Researcher: The target is a bacterial flavodoxin domain-containing protein: MKKIVVYSSLTGNTKKVAKAIAGELGCKAVCYSDEAAKNLDDFDFIAVGYYIYKGTIDTNFKRFIQENIKGKNVGLFITLGARADSEHAAKALKDGKKLLEDGQNSVIREFISQGAISQKFIDEIRVVALKTSNKKHYKITSSREARWKEAALHPDTNDIINAKTAFRGIL

The starting minibinder is: DEDEDLVFKLFDTPDEREEMRRLYRAALRGEAGRRAFRERFRAAFFDVEDEDEFEDLLRQFSRRLRREVEEEERRRR

Predicted starting complex, target first:
């Protein structure tokens, strides 16, 4: 069985998970823009991974999936800023499975992990809050900052173990 | 208002802006579209647990987006 891991990563969270899964599968992990991802016809199993940023998959990677991953046995893995047991995580998995199934793929493995929220996005939010702090409509709460700190701890060692477990047993 | 512009600038790529405009237009057509727009915004701001904070962000964003959509419709005529 020929296997590959293909991923899109913004800040390294998804790449870290992809490399762990590739280690479990005994195969390569490649970014979707890599030459090795141009023709996937020879692979029997494709692990497909991406991040959620501002609530959605990157448009370029979505297009890549739609154009290049068809009629395959696939595994899905996603990283996002929300907790892995959240409604946001459940919806991200549901949407990702539908995206792959629309291409006549069979999603036989799935995994989702929390990961650090983009520092660029956090910085932009802080700039907005600072510029509006003397007005009454926007303030960053301590609860929100706690969410950012929690996400920054992930993907952690347990997340990596769980990713490998989710992809174990692919022949 | 400048404050409304600041929240809107958090979605600063052409693709992000076009998606938001499309969802906003769907929201104008009915309740299913309104739910989809709200859900999409909540996905982007999943880390905002305070409902009042969320509603304020959504309100600011929606007002600015409305102006952008109305300006685009005017230019098409």
């Amino acid at each position: 069985m020929k296997k590959i891991v293909v991923y899109s990563s913004l800040t390294g969270n998804t790449k870290k998970v992809a490399k762990a899964i590739a280690g479990e599968l005994g195969c390569k992990a490649v970014c979707y823009s890599d030459e090795a991802a141009k023709n996937l016809d020879d692979f029997d199993f494709i692990a497909v991974g991406y991040y959620i940023y501002k609530g959605t998959i990157d448009t370029n990677f979505k297009r890549f999936i739609q154009e290049n991953i068809k009629g395959k046995n696939v595994g899905l893995f996603i990283t996002l800023g929300a907790r892995a047991d959240s409604e946001h995580a459940a919806k991200a998995l549901k949407d990702g499975k539908k995206l792959l199934e629309d291409g006549q793929n069979s999603v036989i493995r799935e995994f989702i992990s929390q990961g650090a929220i983009s520092q660029k996005f956090i910085d932009e939010i802080r700039v907005v809050a600072l510029k509006t702090s003397n007005k009454k409509h926007y303030k960053i709460t301590s609860s929100r900052e706690a969410r950012w700190k929690e996400a920054a701890l992930h993907p952690d060692t347990n997340d990596i173990i769980n990713a490998k477990t989710a992809f174990r047993g692919i022949l | 208002d400048e404050d409304e512009d600041l929240v809107f600038k958090l979605f600063d790529t052409p693709d992000e802006r076009e998606e938001m405009r499309r969802l906003y237009r769907a929201a104008l057509r009915g309740e299913a579209g309104r739910r989809a727009f709200r859900e999409r915004f909540r996905a982007a701001f999943f880390d905002v647990e305070d409902e009042d904070e969320f509603e304020d962000l959504l309100r600011q964003f929606s007002r600015r987006l409305r102006r952008e959509v109305e300006e685009e419709e005017r230019r098409r005529r």

Modeller: All structures and binding outcomes here are computed, and none is measured.

Researcher: The first step makes the binder mutations F45K and E49H. In a loop, Phe45 rests against target Phe121, while Glu49 hydrogen-bonds to target Ser143 and forms a salt bridge with Arg147. What happens?

Modeller: The pair is predicted to diminish binding sharply, leaving no reliable placement for the binder. Losing both a hydrophobic contact and a charge pair could explain it. The starting design remains our reference.

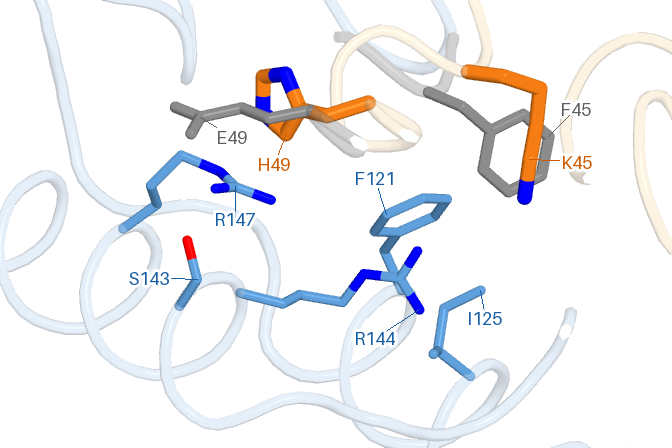
E49H and F45K near target Phe121, Ser143 and Arg147, with old side chains gray, new ones orange and target residues blue. In every panel, a dashed line is a polar contact in that particular model; only those that persist from model to model count as bonds in the text.

Researcher: Next come E16L and R40S. Glu16, in helix 2, pairs with target Lys54. Arg40, in helix 3, hydrogen-bonds to that lysine's backbone and touches target Thr56.

Modeller: The predicted effect is negative, and the bound arrangement is uncertain. One or both polar links probably help hold this target loop.

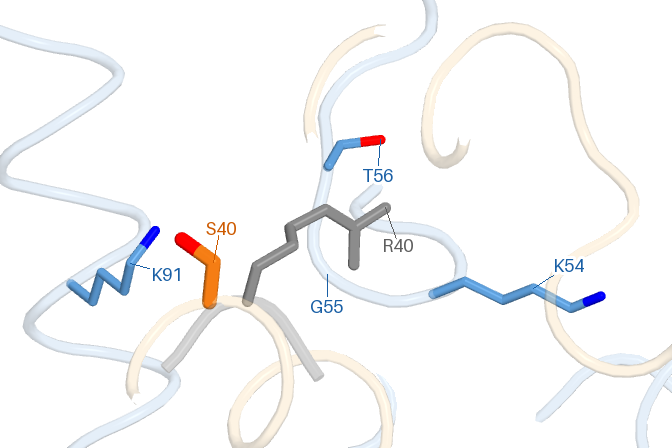
R40S beside target Lys54, Gly55 and Thr56.

Researcher: What about D3E with D56S? Asp3, in helix 1, meets target Thr132 and pairs with Lys135. Asp56, in helix 4, grazes target His137.

Modeller: They are predicted to boost binding, and this becomes the reference. Glu3 keeps the threonine contact without the salt bridge, Ser56 remains marginal, and binder Glu53 gains a hydrogen bond and packing with target Tyr138. That adjustment may help, but neither mutation can be credited alone.

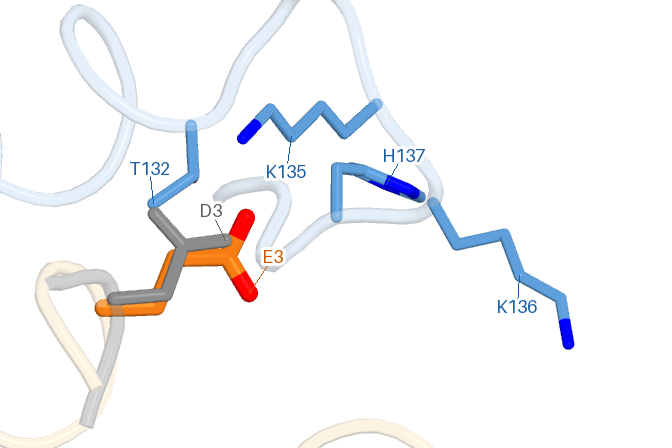
D3E near target Thr132 and Lys135.

Researcher: Then F46W, V48L and E53A. Loop residue Phe46 sits against target Gly81, Ala82, His88 and Ile117, and Val48 against Arg144. Glu53 pairs with that arginine and hydrogen-bonds to target Tyr138 and Thr141.

Modeller: The predicted effect is positive, so all three are kept. Trp46 and Leu48 retain the same partners, while Ala53 trades the polar links for contact with target His137. The larger ring may fill its site better, though that is not isolated.

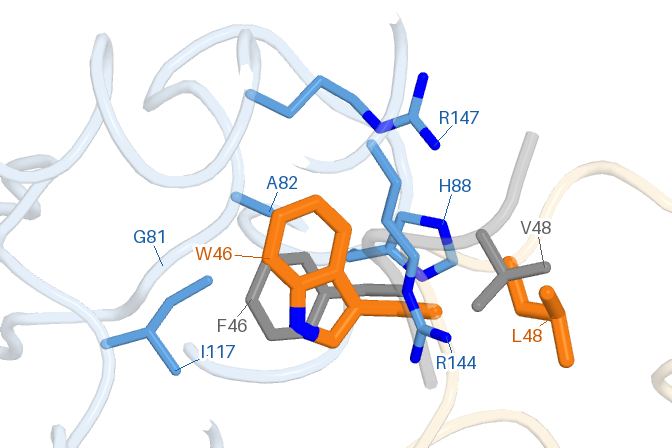
F46W and V48L among target Gly81, Ala82, His88, Ile117 and Arg144.

Researcher: And D12Q with W46T? Asp12, in the loop after helix 1, forms salt bridges with target Lys54 and Lys120, close to the like-charged Glu124. Trp46 occupies the site by target His88.

Modeller: These are predicted to diminish binding greatly, with no dependable pose. Threonine is probably too small to replace the ring, and the lost charge may add to the cost.

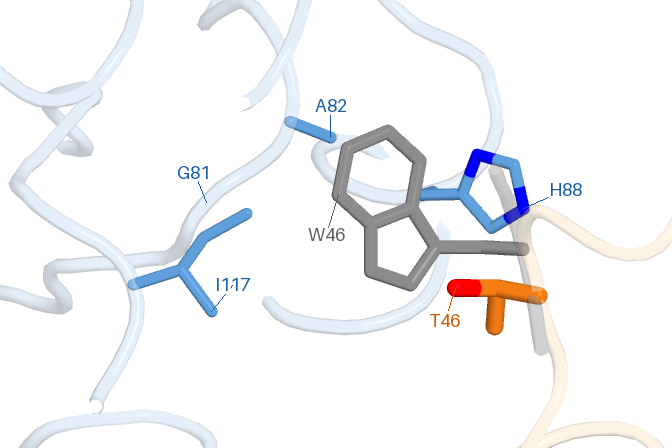
W46T with target Gly81, Ala82, His88 and Ile117.

Researcher: How do V7K and Q60N fare? Val7 in helix 1 and Gln60 in helix 4 each just brush target Tyr138.

Modeller: The predicted effect is strongly negative. Lys7 skims target Val128 and Thr132, Asn60 stays peripheral, and binder Glu3 loses links it has in the reference to target Lys135 and Tyr138. A charge beside hydrophobic surface may be costly, but the contacts do not fully explain so large a drop.

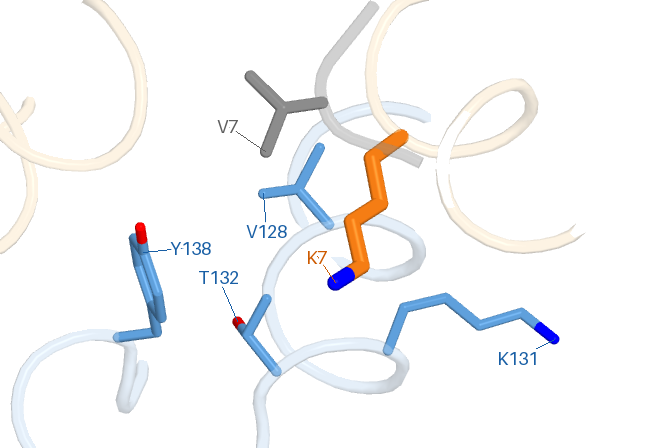
V7K near target Val128, Thr132 and Tyr138.

Researcher: Now L10G, E49S and L57K. Leu10, in helix 1, lies against target Phe121, Glu124, Ile125 and Val128, and its backbone bonds to Lys54. Glu49 pairs with target Arg147, and Leu57, in helix 4, touches target Tyr138.

Modeller: Together they are predicted to diminish binding severely, and the binder cannot be placed with confidence. Removing two hydrophobic side chains and a salt bridge plausibly takes away too much support.

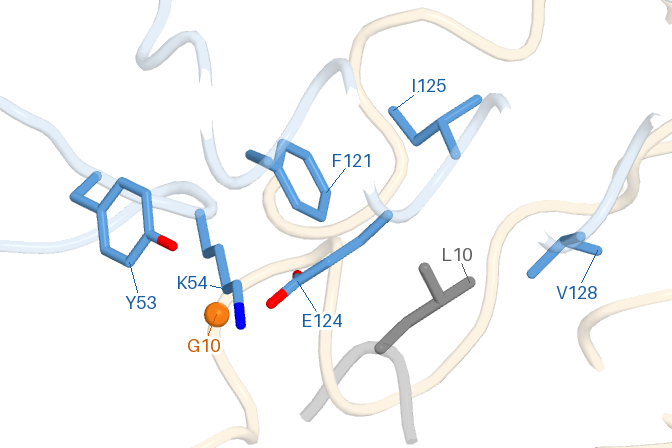
L10G, with the variant laid onto the reference's pose, near target Lys54, Phe121, Ile125 and Val128.

Researcher: What of L6A, L10F and D52L? Leu6, in helix 1, touches target Lys131, Leu10 has the contacts just described, and Asp52, in helix 4, has no stable partner.

Modeller: This step is predicted to boost binding and becomes the reference. Phe10 keeps leucine's contacts and also leans on target Lys54. Ala6 still meets target Lys131, and Leu52 grazes His137. Binder Phe45 now reaches target Ile125, and Trp46 gains a backbone hydrogen bond to target His88. Fuller packing by Phe10 is a plausible contributor.

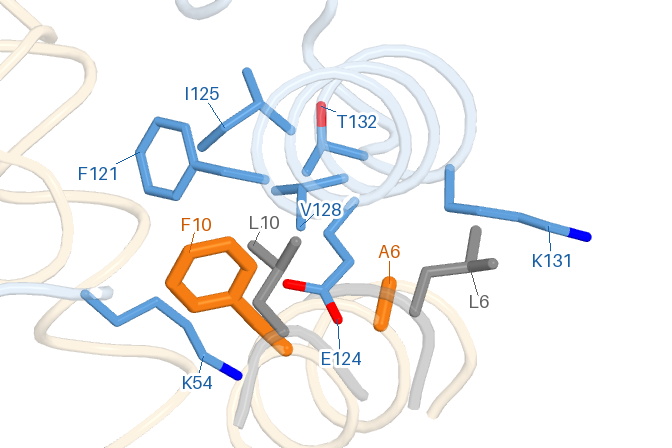
L10F and L6A with target Lys54, Phe121, Ile125, Val128 and Lys131.

Researcher: Next are E16M and F45Y. Glu16 has its salt bridge to target Lys54, and Phe45 touches target Ile125.

Modeller: Predicted binding is essentially unchanged, so the reference stays. Met16 lies against target Tyr53 and Lys54, and Tyr45 keeps the isoleucine contact. Binder Asp12 and Asp15 gain hydrogen bonds to target Tyr53 and Thr59, respectively. These gains may offset the lost salt bridge or a cost of the added hydroxyl.

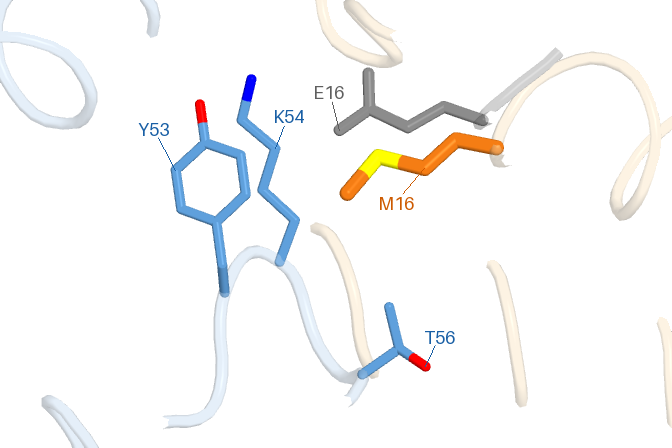
E16M beside target Tyr53, Lys54 and Thr56.

Researcher: And E16M with Q60L? Glu16 again starts paired with target Lys54, while Gln60 has no lasting contact.

Modeller: Here the predicted effect is positive, and both are carried forward. Met16 again covers target Tyr53 and Lys54, binder Asp12 bonds to that tyrosine, and Leu60 brushes target Thr132. The contrast with the previous step suggests that the accompanying mutation matters: Leu60 may help, or Tyr45 may hinder.

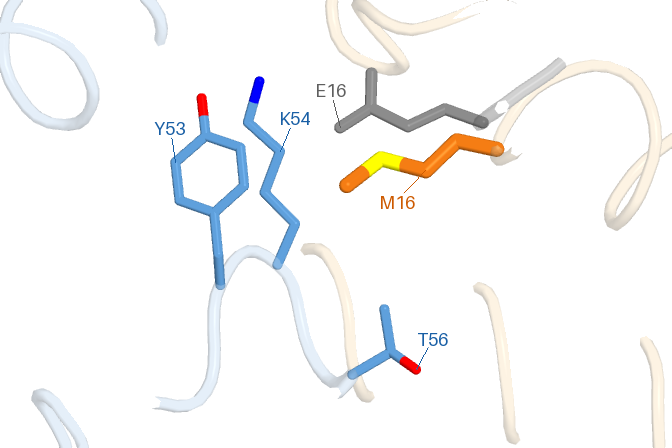
E16M with target Tyr53, Lys54 and Thr56.

Researcher: Then D12S, E18Q and F45Y. Asp12 links to target Tyr53, Lys54 and Lys120. Glu18, in helix 2, has no regular partner, and Phe45 meets target Ile125.

Modeller: The predicted effect is neutral, and none is kept. Ser12 hydrogen-bonds to target Lys54, while Gln18 and Tyr45 behave like their predecessors. That bond, with relief from repulsion by target Glu124, may compensate for the missing salt bridges.

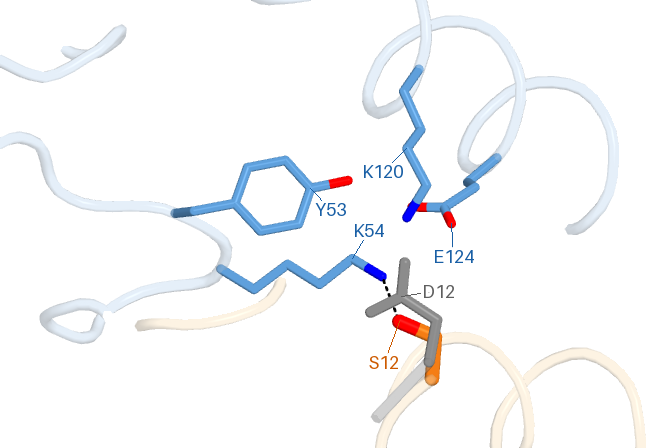
D12S near target Tyr53, Lys54, Lys120 and Glu124.

Researcher: What about E3D, W46Y and A53E? Glu3 touches target Thr132, Trp46 fills its site, now including target Phe121, and Ala53 meets target His137.

Modeller: They are predicted to diminish binding. Asp3 and Tyr46 keep the same partners, and Glu53 regains its salt bridge to target Arg144. Elsewhere, binder Asp12 loses its bond to target Tyr53, and Leu57 its contact with target Val128. Those losses or the smaller ring might matter, but the cause is unclear.

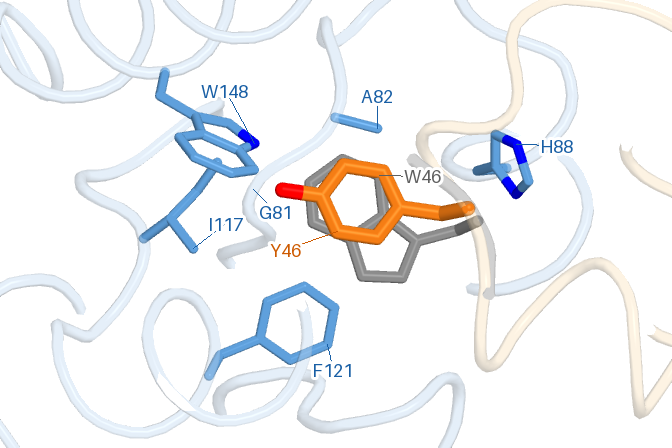
W46Y among target Gly81, Ala82, His88, Ile117 and Phe121.

Researcher: Now E3G, A6L and A44G. Glu3, Ala6 and helix 3's Ala44 rest against target Thr132, Lys131 and Lys54, respectively.

Modeller: The predicted effect is negative. Leu6 keeps its contact, but both glycines make only glancing ones, and binder Phe10 loses target Val128. Glycine probably costs packing and loosens the helices.

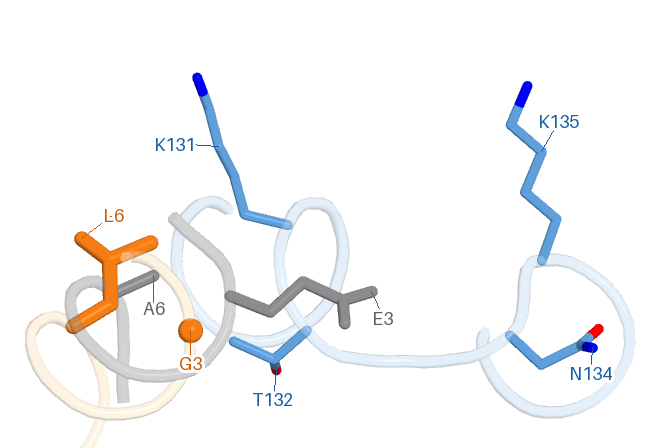
A6L and E3G near target Lys131 and Thr132.

Researcher: How about D12E, E39Q and L48S? Asp12 links to target Tyr53, Lys54 and Lys120. Glu39, in helix 3, has no consistent contact, and Leu48 skims target Arg144.

Modeller: This set is predicted to diminish binding. Of those links, Glu12 keeps only target Lys120, and it stays near Glu124. Gln39 and Ser48 have no stable partners, and binder Asp47 loses hydrogen bonds to target Arg144 and Trp148. The longer acid may fit poorly, or Ser48 may unsettle its loop.

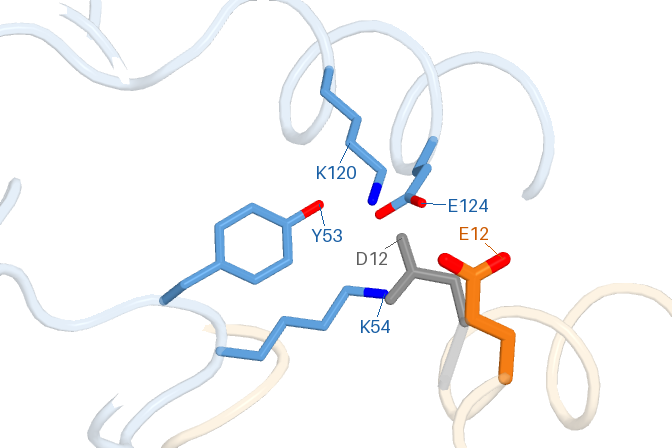
D12E beside target Tyr53, Lys54, Lys120 and Glu124.

Researcher: And D12Y with A53S? Asp12 has those same links, and Ala53 sits against target His137.

Modeller: The predicted effect is again negative. Ser53 bonds to the histidine's backbone, but Tyr12 finds no lasting partner, and binder Met16 loses target Tyr53. Losing the polar links at position 12 seems the likelier cause.

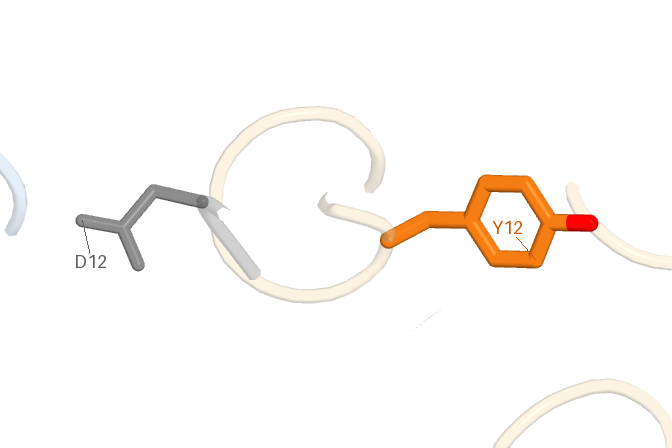
D12Y, with the old binder laid onto the new pose and no target residue close enough to draw.

Researcher: What do W46F, L48V and A53E do? Trp46 sits by target His88, Leu48 grazes target Arg144, and Ala53 touches target His137.

Modeller: They leave predicted binding about level, so the reference stands. Phe46 and Val48 keep the same partners, while Glu53 adds target Tyr138 and the Arg144 salt bridge. This reverses an earlier favorable step, whose benefit apparently depends on the surrounding sequence.

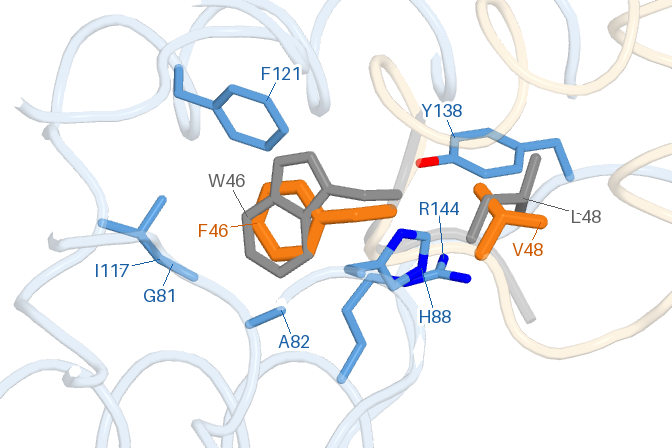
W46F and L48V near target His88, Ile117, Phe121 and Arg144.

Researcher: Which design is best overall?

Modeller: The one carrying D3E, L6A, L10F, E16M, F46W, V48L, D52L, E53A, D56S and Q60L. Together these are predicted to boost binding greatly over the start, with a confidently modelled interface: DEEEDAVFKFFDTPDMREEMRRLYRAALRGEAGRRAFRERFRAAFWDLEDELAFESLLRLFSRRLRREVEEEERRRR

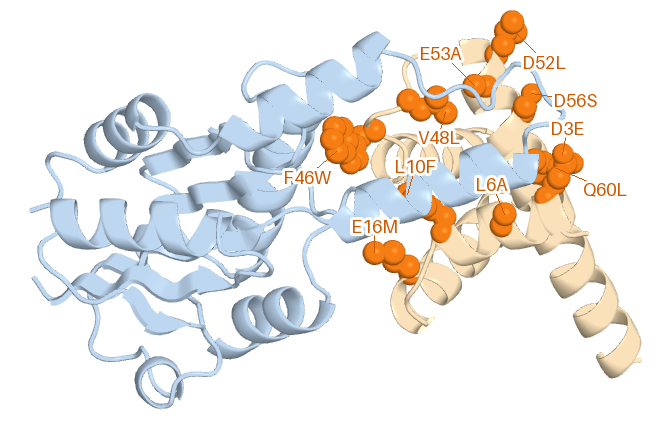
The final complex, with the target pale blue, the binder pale orange and side chains that differ from the start as orange spheres.

Researcher: What does this target want from a binder?

Modeller: The mutations come in groups, so individual preferences are inferences. The predictions favor aromatic anchors: binder Phe10 against target Phe121, Ile125 and Val128, and tryptophan or phenylalanine at 46 by target His88 and Ile117, with another ring at 45.

Around target Tyr53 and Lys54, they favor binder Met16, Arg40, Ala44 and a short polar residue at 12, aspartate or serine. Binder Asp47 and Glu49 supply negative charge for target Arg144 and Arg147.

They disfavor combinations that put lysine at binder positions 7, 45 or 57, glycine in the contacting helices, threonine at 46, or a longer side chain at 12.